A threonine in one helix of the target, a transcriptional repressor from Actinomycetes, offers both its hydroxyl and its backbone for hydrogen bonding. A tyrosine and an arginine follow about a turn later, and a pair of strands lies beside them. The binder is an 86-residue minibinder. The structures and binding outcomes described here are all computed, and none is measured.

Target sequence: MTGRRDDVRRALSTTDGFRSAQDIYADLRAAGSRIGLTTVYRALQVLSDSGEVDVLRTDEGEAVYRACRTDEHHHHLVCRVCGRTVEIEGPAVEKWAEAIGAEHGFRDVTHTVEVFGTCSNH

Starting binder sequence: SRRLRITRDEVPRVAMAFGDRHGIPEDRLDRFLIFVFAGRGANSDVDDLFDAIRARRNSAEYRELAKYLPEFRADVRRYVERRRRQ

In the starting model, binder helix 2 meets that threonine, T38, while helix 1 runs from the target's strands across Y41 and R42. Each step makes one substitution in the template, the best design so far, and only an improvement is carried forward.

A42P, in a binder loop, leaves predicted binding about the same. The alanine only grazes target E60, and the proline brushes E60 and E62 without settling against either.

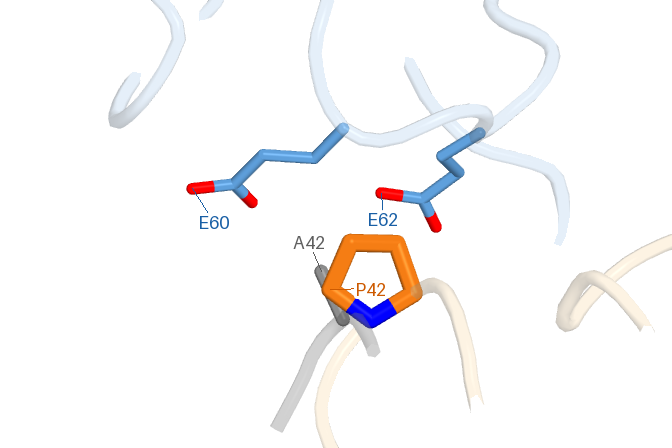
Binder A42P near target E60 and E62, with the old side chain gray, the new one orange and target residues blue. The close-ups each come from a single predicted structure, whose polar contacts are dashed; some don't hold up in repeat predictions, and the text doesn't count them.

D9N, in helix 1, is predicted to bind worse. The aspartate forms a salt bridge with target R57 and rests against E62 and A63, whereas the asparagine variant cannot be placed reliably. The side chains are similar in size, which points to the lost charge.

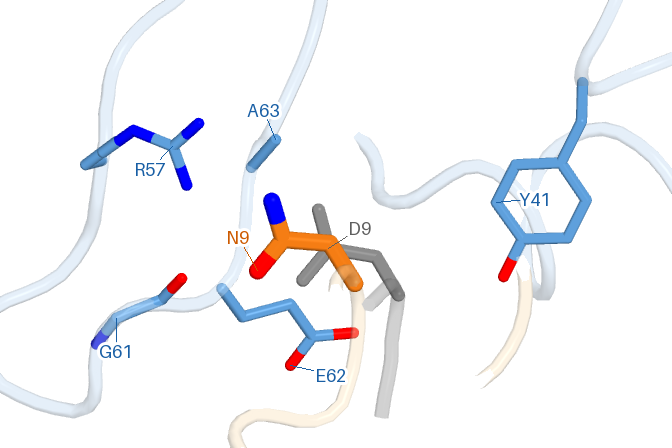
Binder D9N with target Y41, R57, E62 and A63.

D30R, in helix 2, is predicted to destabilize the complex severely. The aspartate lies against target G36 and T38, hydrogen bonding to the T38 side chain and the backbone of L37 and T38. Arginine yields no dependable pose, probably because a long cation cannot accept those bonds.

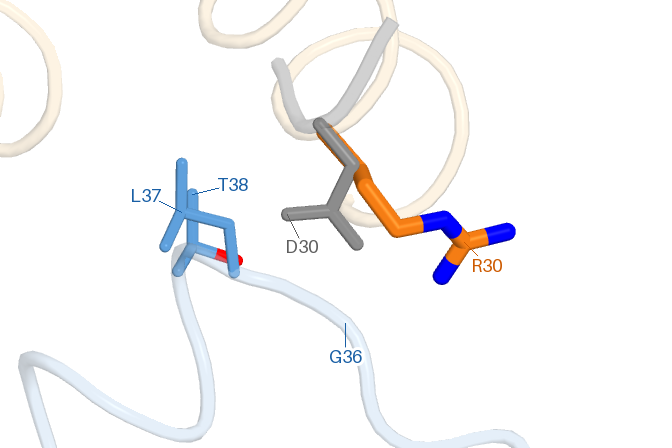
The D30R variant laid onto the earlier design's pose, with target G36, L37 and T38.

R13K, in helix 1, makes little predicted difference. The arginine sits near the like charge of target R57, and the lysine has no lasting contact, so any repulsion relieved appears minor.

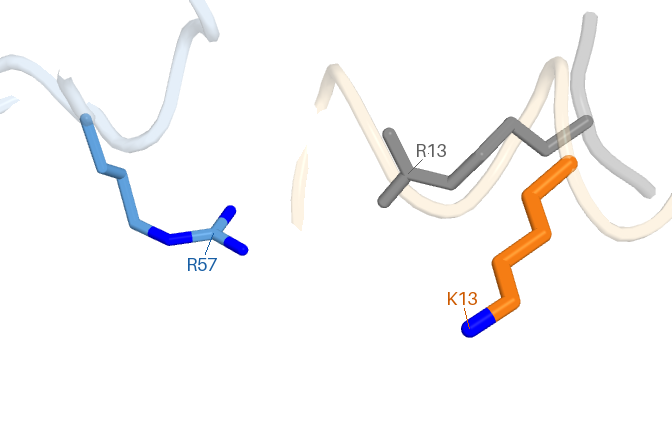
Binder R13K with target R57.

F37N, in helix 2, is expected neither to help nor to hurt. The phenylalanine leans on target Q22 and L37, while the asparagine scarcely reaches Q22. The ring's packing seems dispensable in this template.

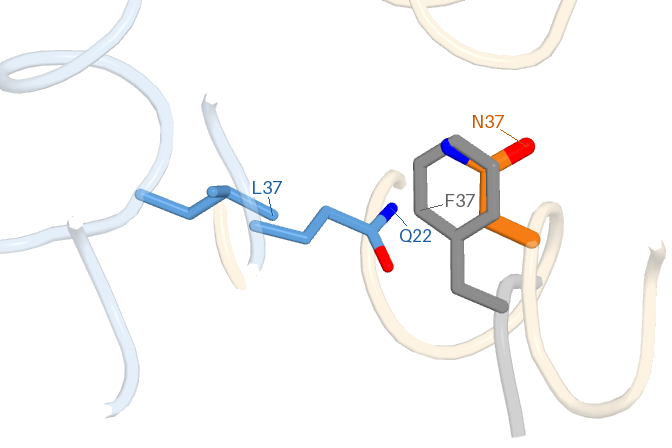
Binder F37N with target Q22 and L37.

With D30P, the design is predicted to bind far more weakly. The aspartate's hydrogen bonds to target L37 and T38 give way to an uncertain pose. Proline, like arginine, has no side-chain acceptor, and it may also distort helix 2.

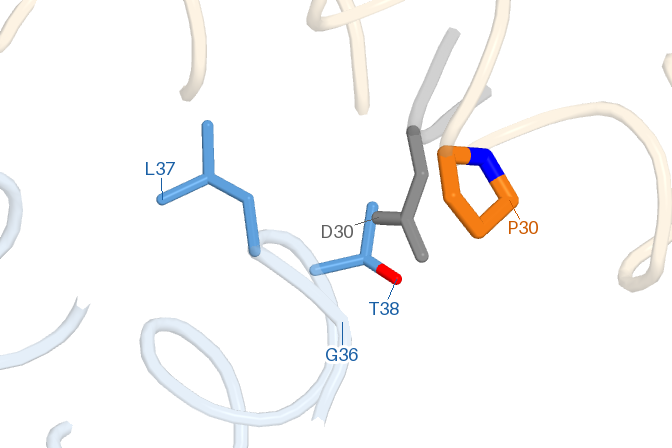
Binder D30P with target G36, L37 and T38.

R8I, in helix 1, is predicted to bind about as well as the template. The arginine contacts target Q22 and forms a salt bridge with E62. Isoleucine keeps only the packing against E62, and binder L33 loses touch with target L37, so the charge pair appears optional.

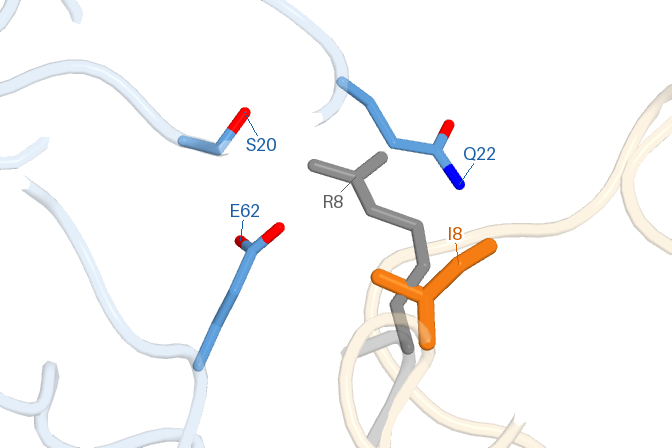
Binder R8I with target S20, Q22 and E62.

M16L, further along helix 1, is also neutral in the prediction. Methionine fits against target T38, Y41 and R42. Leucine retains T38 and R42, and binder E26 gains a hydrogen bond to T38. Another hydrophobic side chain of similar size seems acceptable.

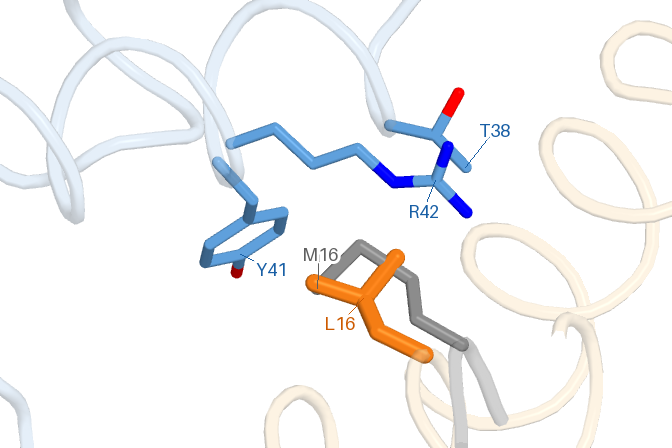
Binder M16L with target T38, Y41 and R42.

E26D, in helix 2, is predicted to bind better. The glutamate only skims target T38, T39 and R42, but the aspartate settles against R42 and forms a salt bridge. The shorter, less flexible side chain may be easier to seat here. E26D enters the template.

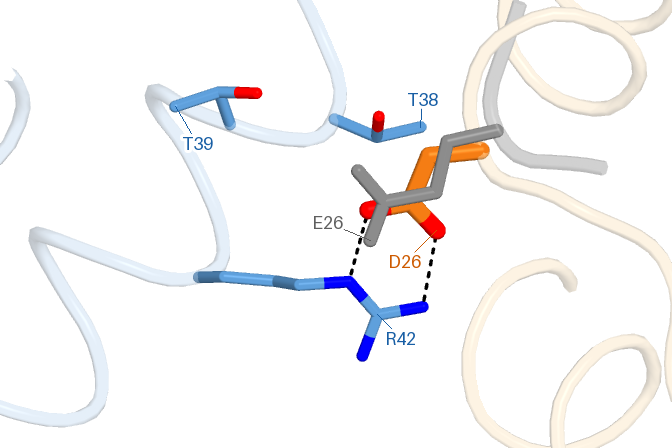
Binder E26D with target T38, T39 and R42.

D20E, in helix 1, leaves the predicted stability of the complex essentially unchanged. Either acid pairs with target R42. New contacts from binder R8 to target Y41, binder A42 to target E62 and binder N43 to target E60 bring no evident benefit.

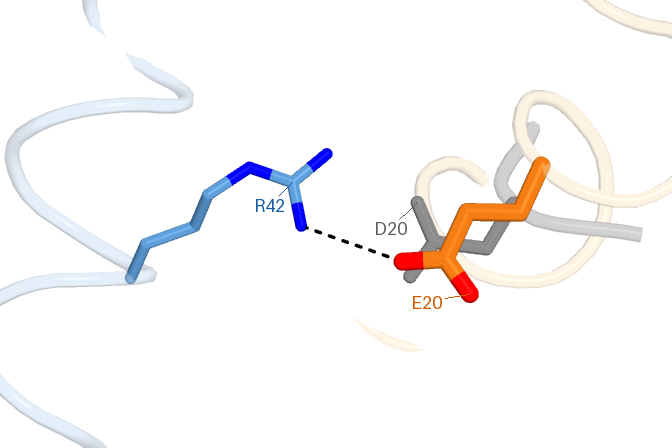
Binder D20E with target R42.

D26N has no clear effect on predicted binding. The asparagine gives up the salt bridge and lies only loosely near target T38 and R42. This suggests that E26D owes its advantage more to the shorter side chain than to charge pairing. The template keeps D26.

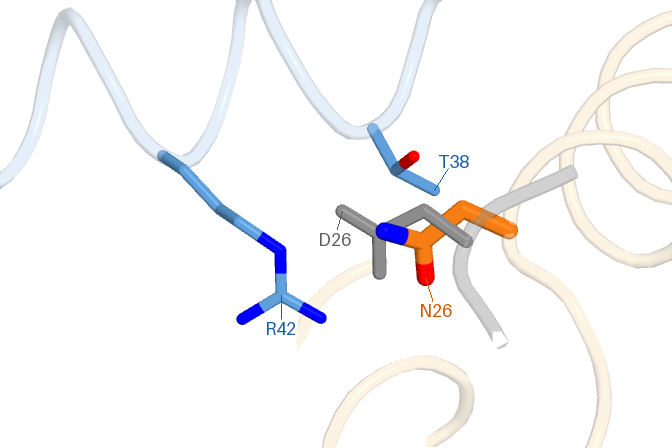
Binder D26N with target T38 and R42.

D9E is expected to hurt binding. In this template the aspartate touches target Y41 and A63, and the glutamate keeps only A63. Together with D9N, this step suggests that the position needs both a negative charge and a short reach.

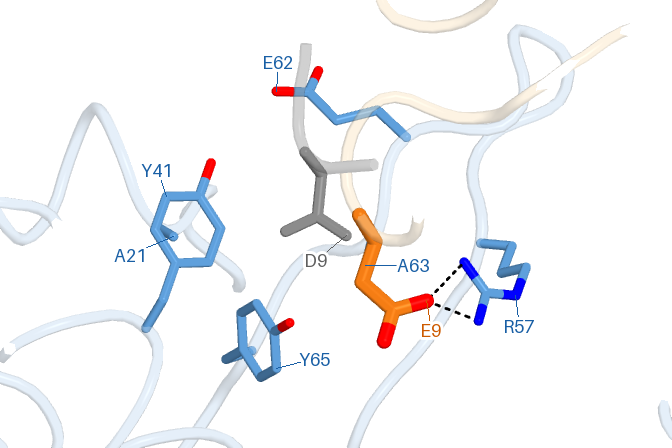
Binder D9E with target Y41, R57, E62, A63 and Y65.

D30N is predicted to bind worse. Asparagine preserves the packing against target G36 and T38 and the bonds to the L37 and T38 backbone, but loses the bond to the T38 hydroxyl. This partial mimicry may explain why it costs less than arginine or proline.

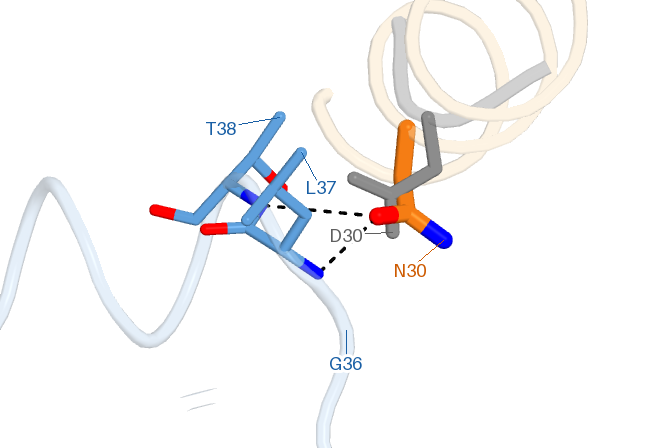
Binder D30N with target G36, L37 and T38.

A42P, now made in the template carrying D26, is predicted to stabilize the complex. Here the alanine has no persistent contact, whereas the proline rests on target E62 and neighbouring binder N43 gains a hydrogen bond to the target E60 backbone. Proline may stiffen the loop in a useful shape, though the contacts do not explain why the outcome depends on position 26. A42P is carried forward.

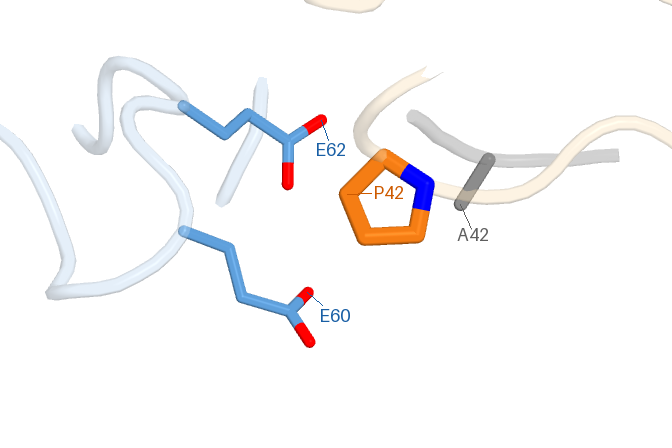
Binder A42P in the D26 template, with target E60 and E62.

R8P is predicted to bind more weakly. The arginine's contact with target Q22 and salt bridge to E62 are replaced by glancing contacts with Y41 and E62. Binder T7 and P42 also leave target E62, and binder D9 loses a hydrogen bond to the target A63 backbone. Since isoleucine is tolerated in the starting design, proline's backbone constraint is a likelier cause than the missing charge.

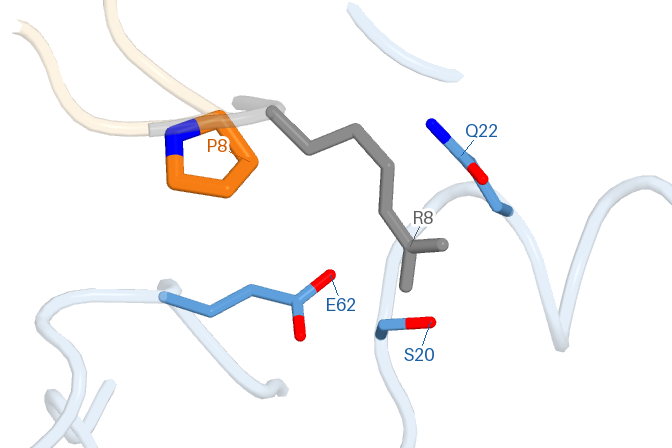
Binder R8P with target S20, Q22 and E62.

M16E is expected to hurt greatly. The glutamate forms a salt bridge with target R42 but abandons methionine's packing against T38, Y41 and R42. Binder D20 loses its own bridge to R42, and binder D26 leaves target T38. The new acid seems to compete for an arginine that is already paired, while uncovering a nonpolar surface.

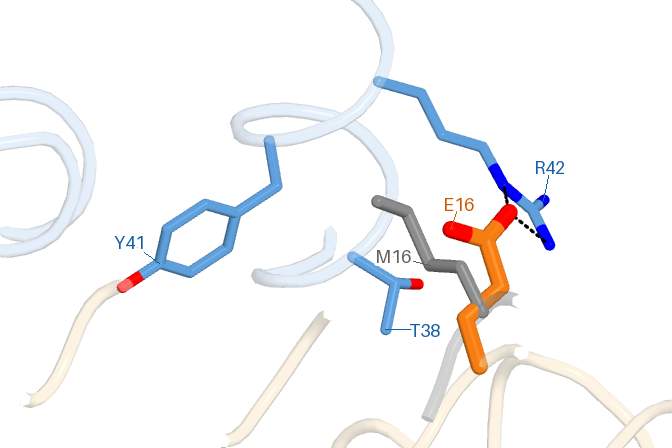
Binder M16E with target T38, Y41 and R42.

P12A, in helix 1, is predicted to bind far more tightly. Both residues sit against target Y41, and the gains appear in helix 2: binder L29 meets target T38, binder D30 adds a backbone hydrogen bond to T38, and binder F37 reaches target Y41. Removing the proline plausibly relaxes helix 1 and lets both helices seat more closely. P12A joins the template.

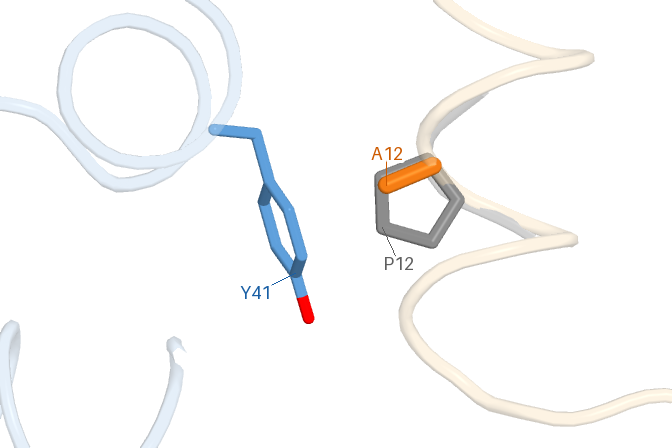
Binder P12A with target Y41.

M16R is predicted to destabilize the complex. Like methionine, arginine covers target T38, Y41 and R42, but it brings a positive charge close to R42. Binder D26 loses its packing against T38 and R42, and binder L29 leaves T38. New contacts of binder L33 and F37 with target L37 and Q22, respectively, do not compensate. Charge of either sign appears unsuitable here.

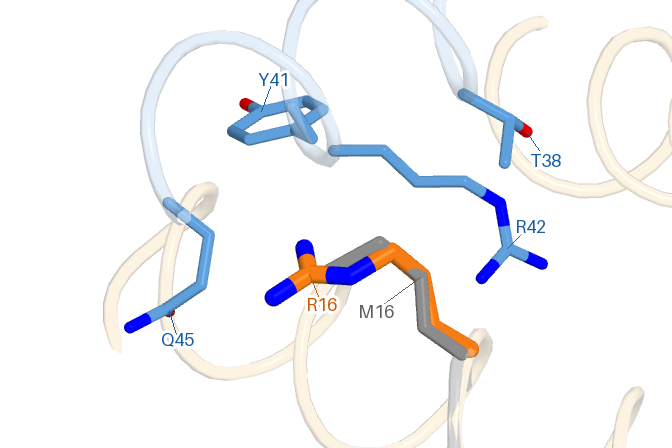
Binder M16R with target T38, Y41, R42 and Q45.

N43Y, in binder strand 2, is predicted to bind worse. The asparagine hydrogen bonds to the target E60 backbone, while the tyrosine finds no stable partner. Binder P42 and L29 lose their packing against target E62 and T38, respectively. Binder R8 gains a backbone hydrogen bond to E62, but binder D9 now lies near that residue's like charge. The scattered changes suggest a shifted pose.

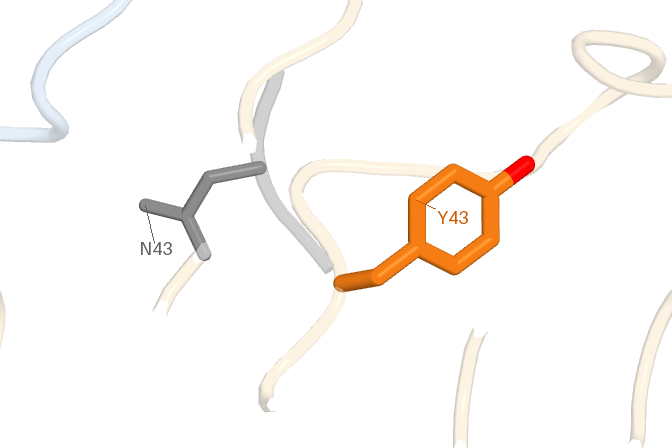
Binder N43Y, with the old binder laid onto the new pose.

The best design overall carries E26D, A42P and P12A. It is predicted to bind far better than the starting design, and its interface is modelled with confidence.

Final binder sequence: SRRLRITRDEVARVAMAFGDRHGIPDDRLDRFLIFVFAGRGPNSDVDDLFDAIRARRNSAEYRELAKYLPEFRADVRRYVERRRRQ

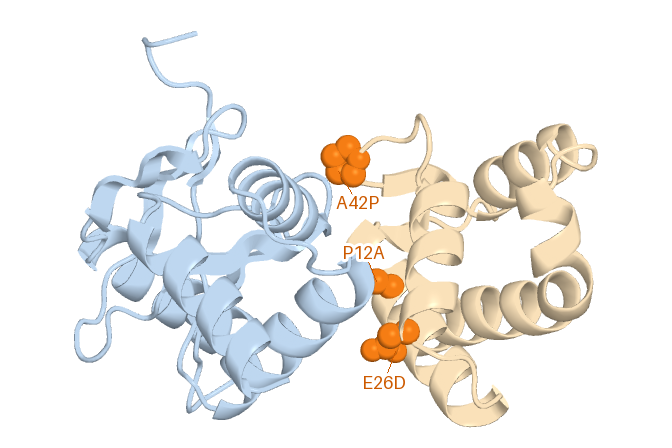
The final complex, with the target pale blue, the binder pale orange and side chains that differ from the start as orange spheres.

The predictions favor a binder anchored by aspartates at positions 30 and 9. Binder D30 hydrogen bonds to the backbone of target L37 and T38 and to the T38 hydroxyl, while binder D9 engages target R57 and A63. Even conservative replacements of either are expected to hurt. Between these sites, target T38, Y41 and R42 favor methionine or leucine at binder position 16, and alanine is strongly preferred to proline at position 12, against target Y41.

Near target R42, the predictions favor a short aspartate or asparagine at binder position 26 and accept either acid at position 20. Along target E60 and E62, they favor asparagine at binder position 43 and, with D26 present, a loop proline at position 42. Binder positions 8, 13 and 37 tolerate some change, at least in the starting design. The features to avoid are proline at helical positions 8, 12 and 30, arginine at position 30, a charge at position 16 and a bulky ring at position 43.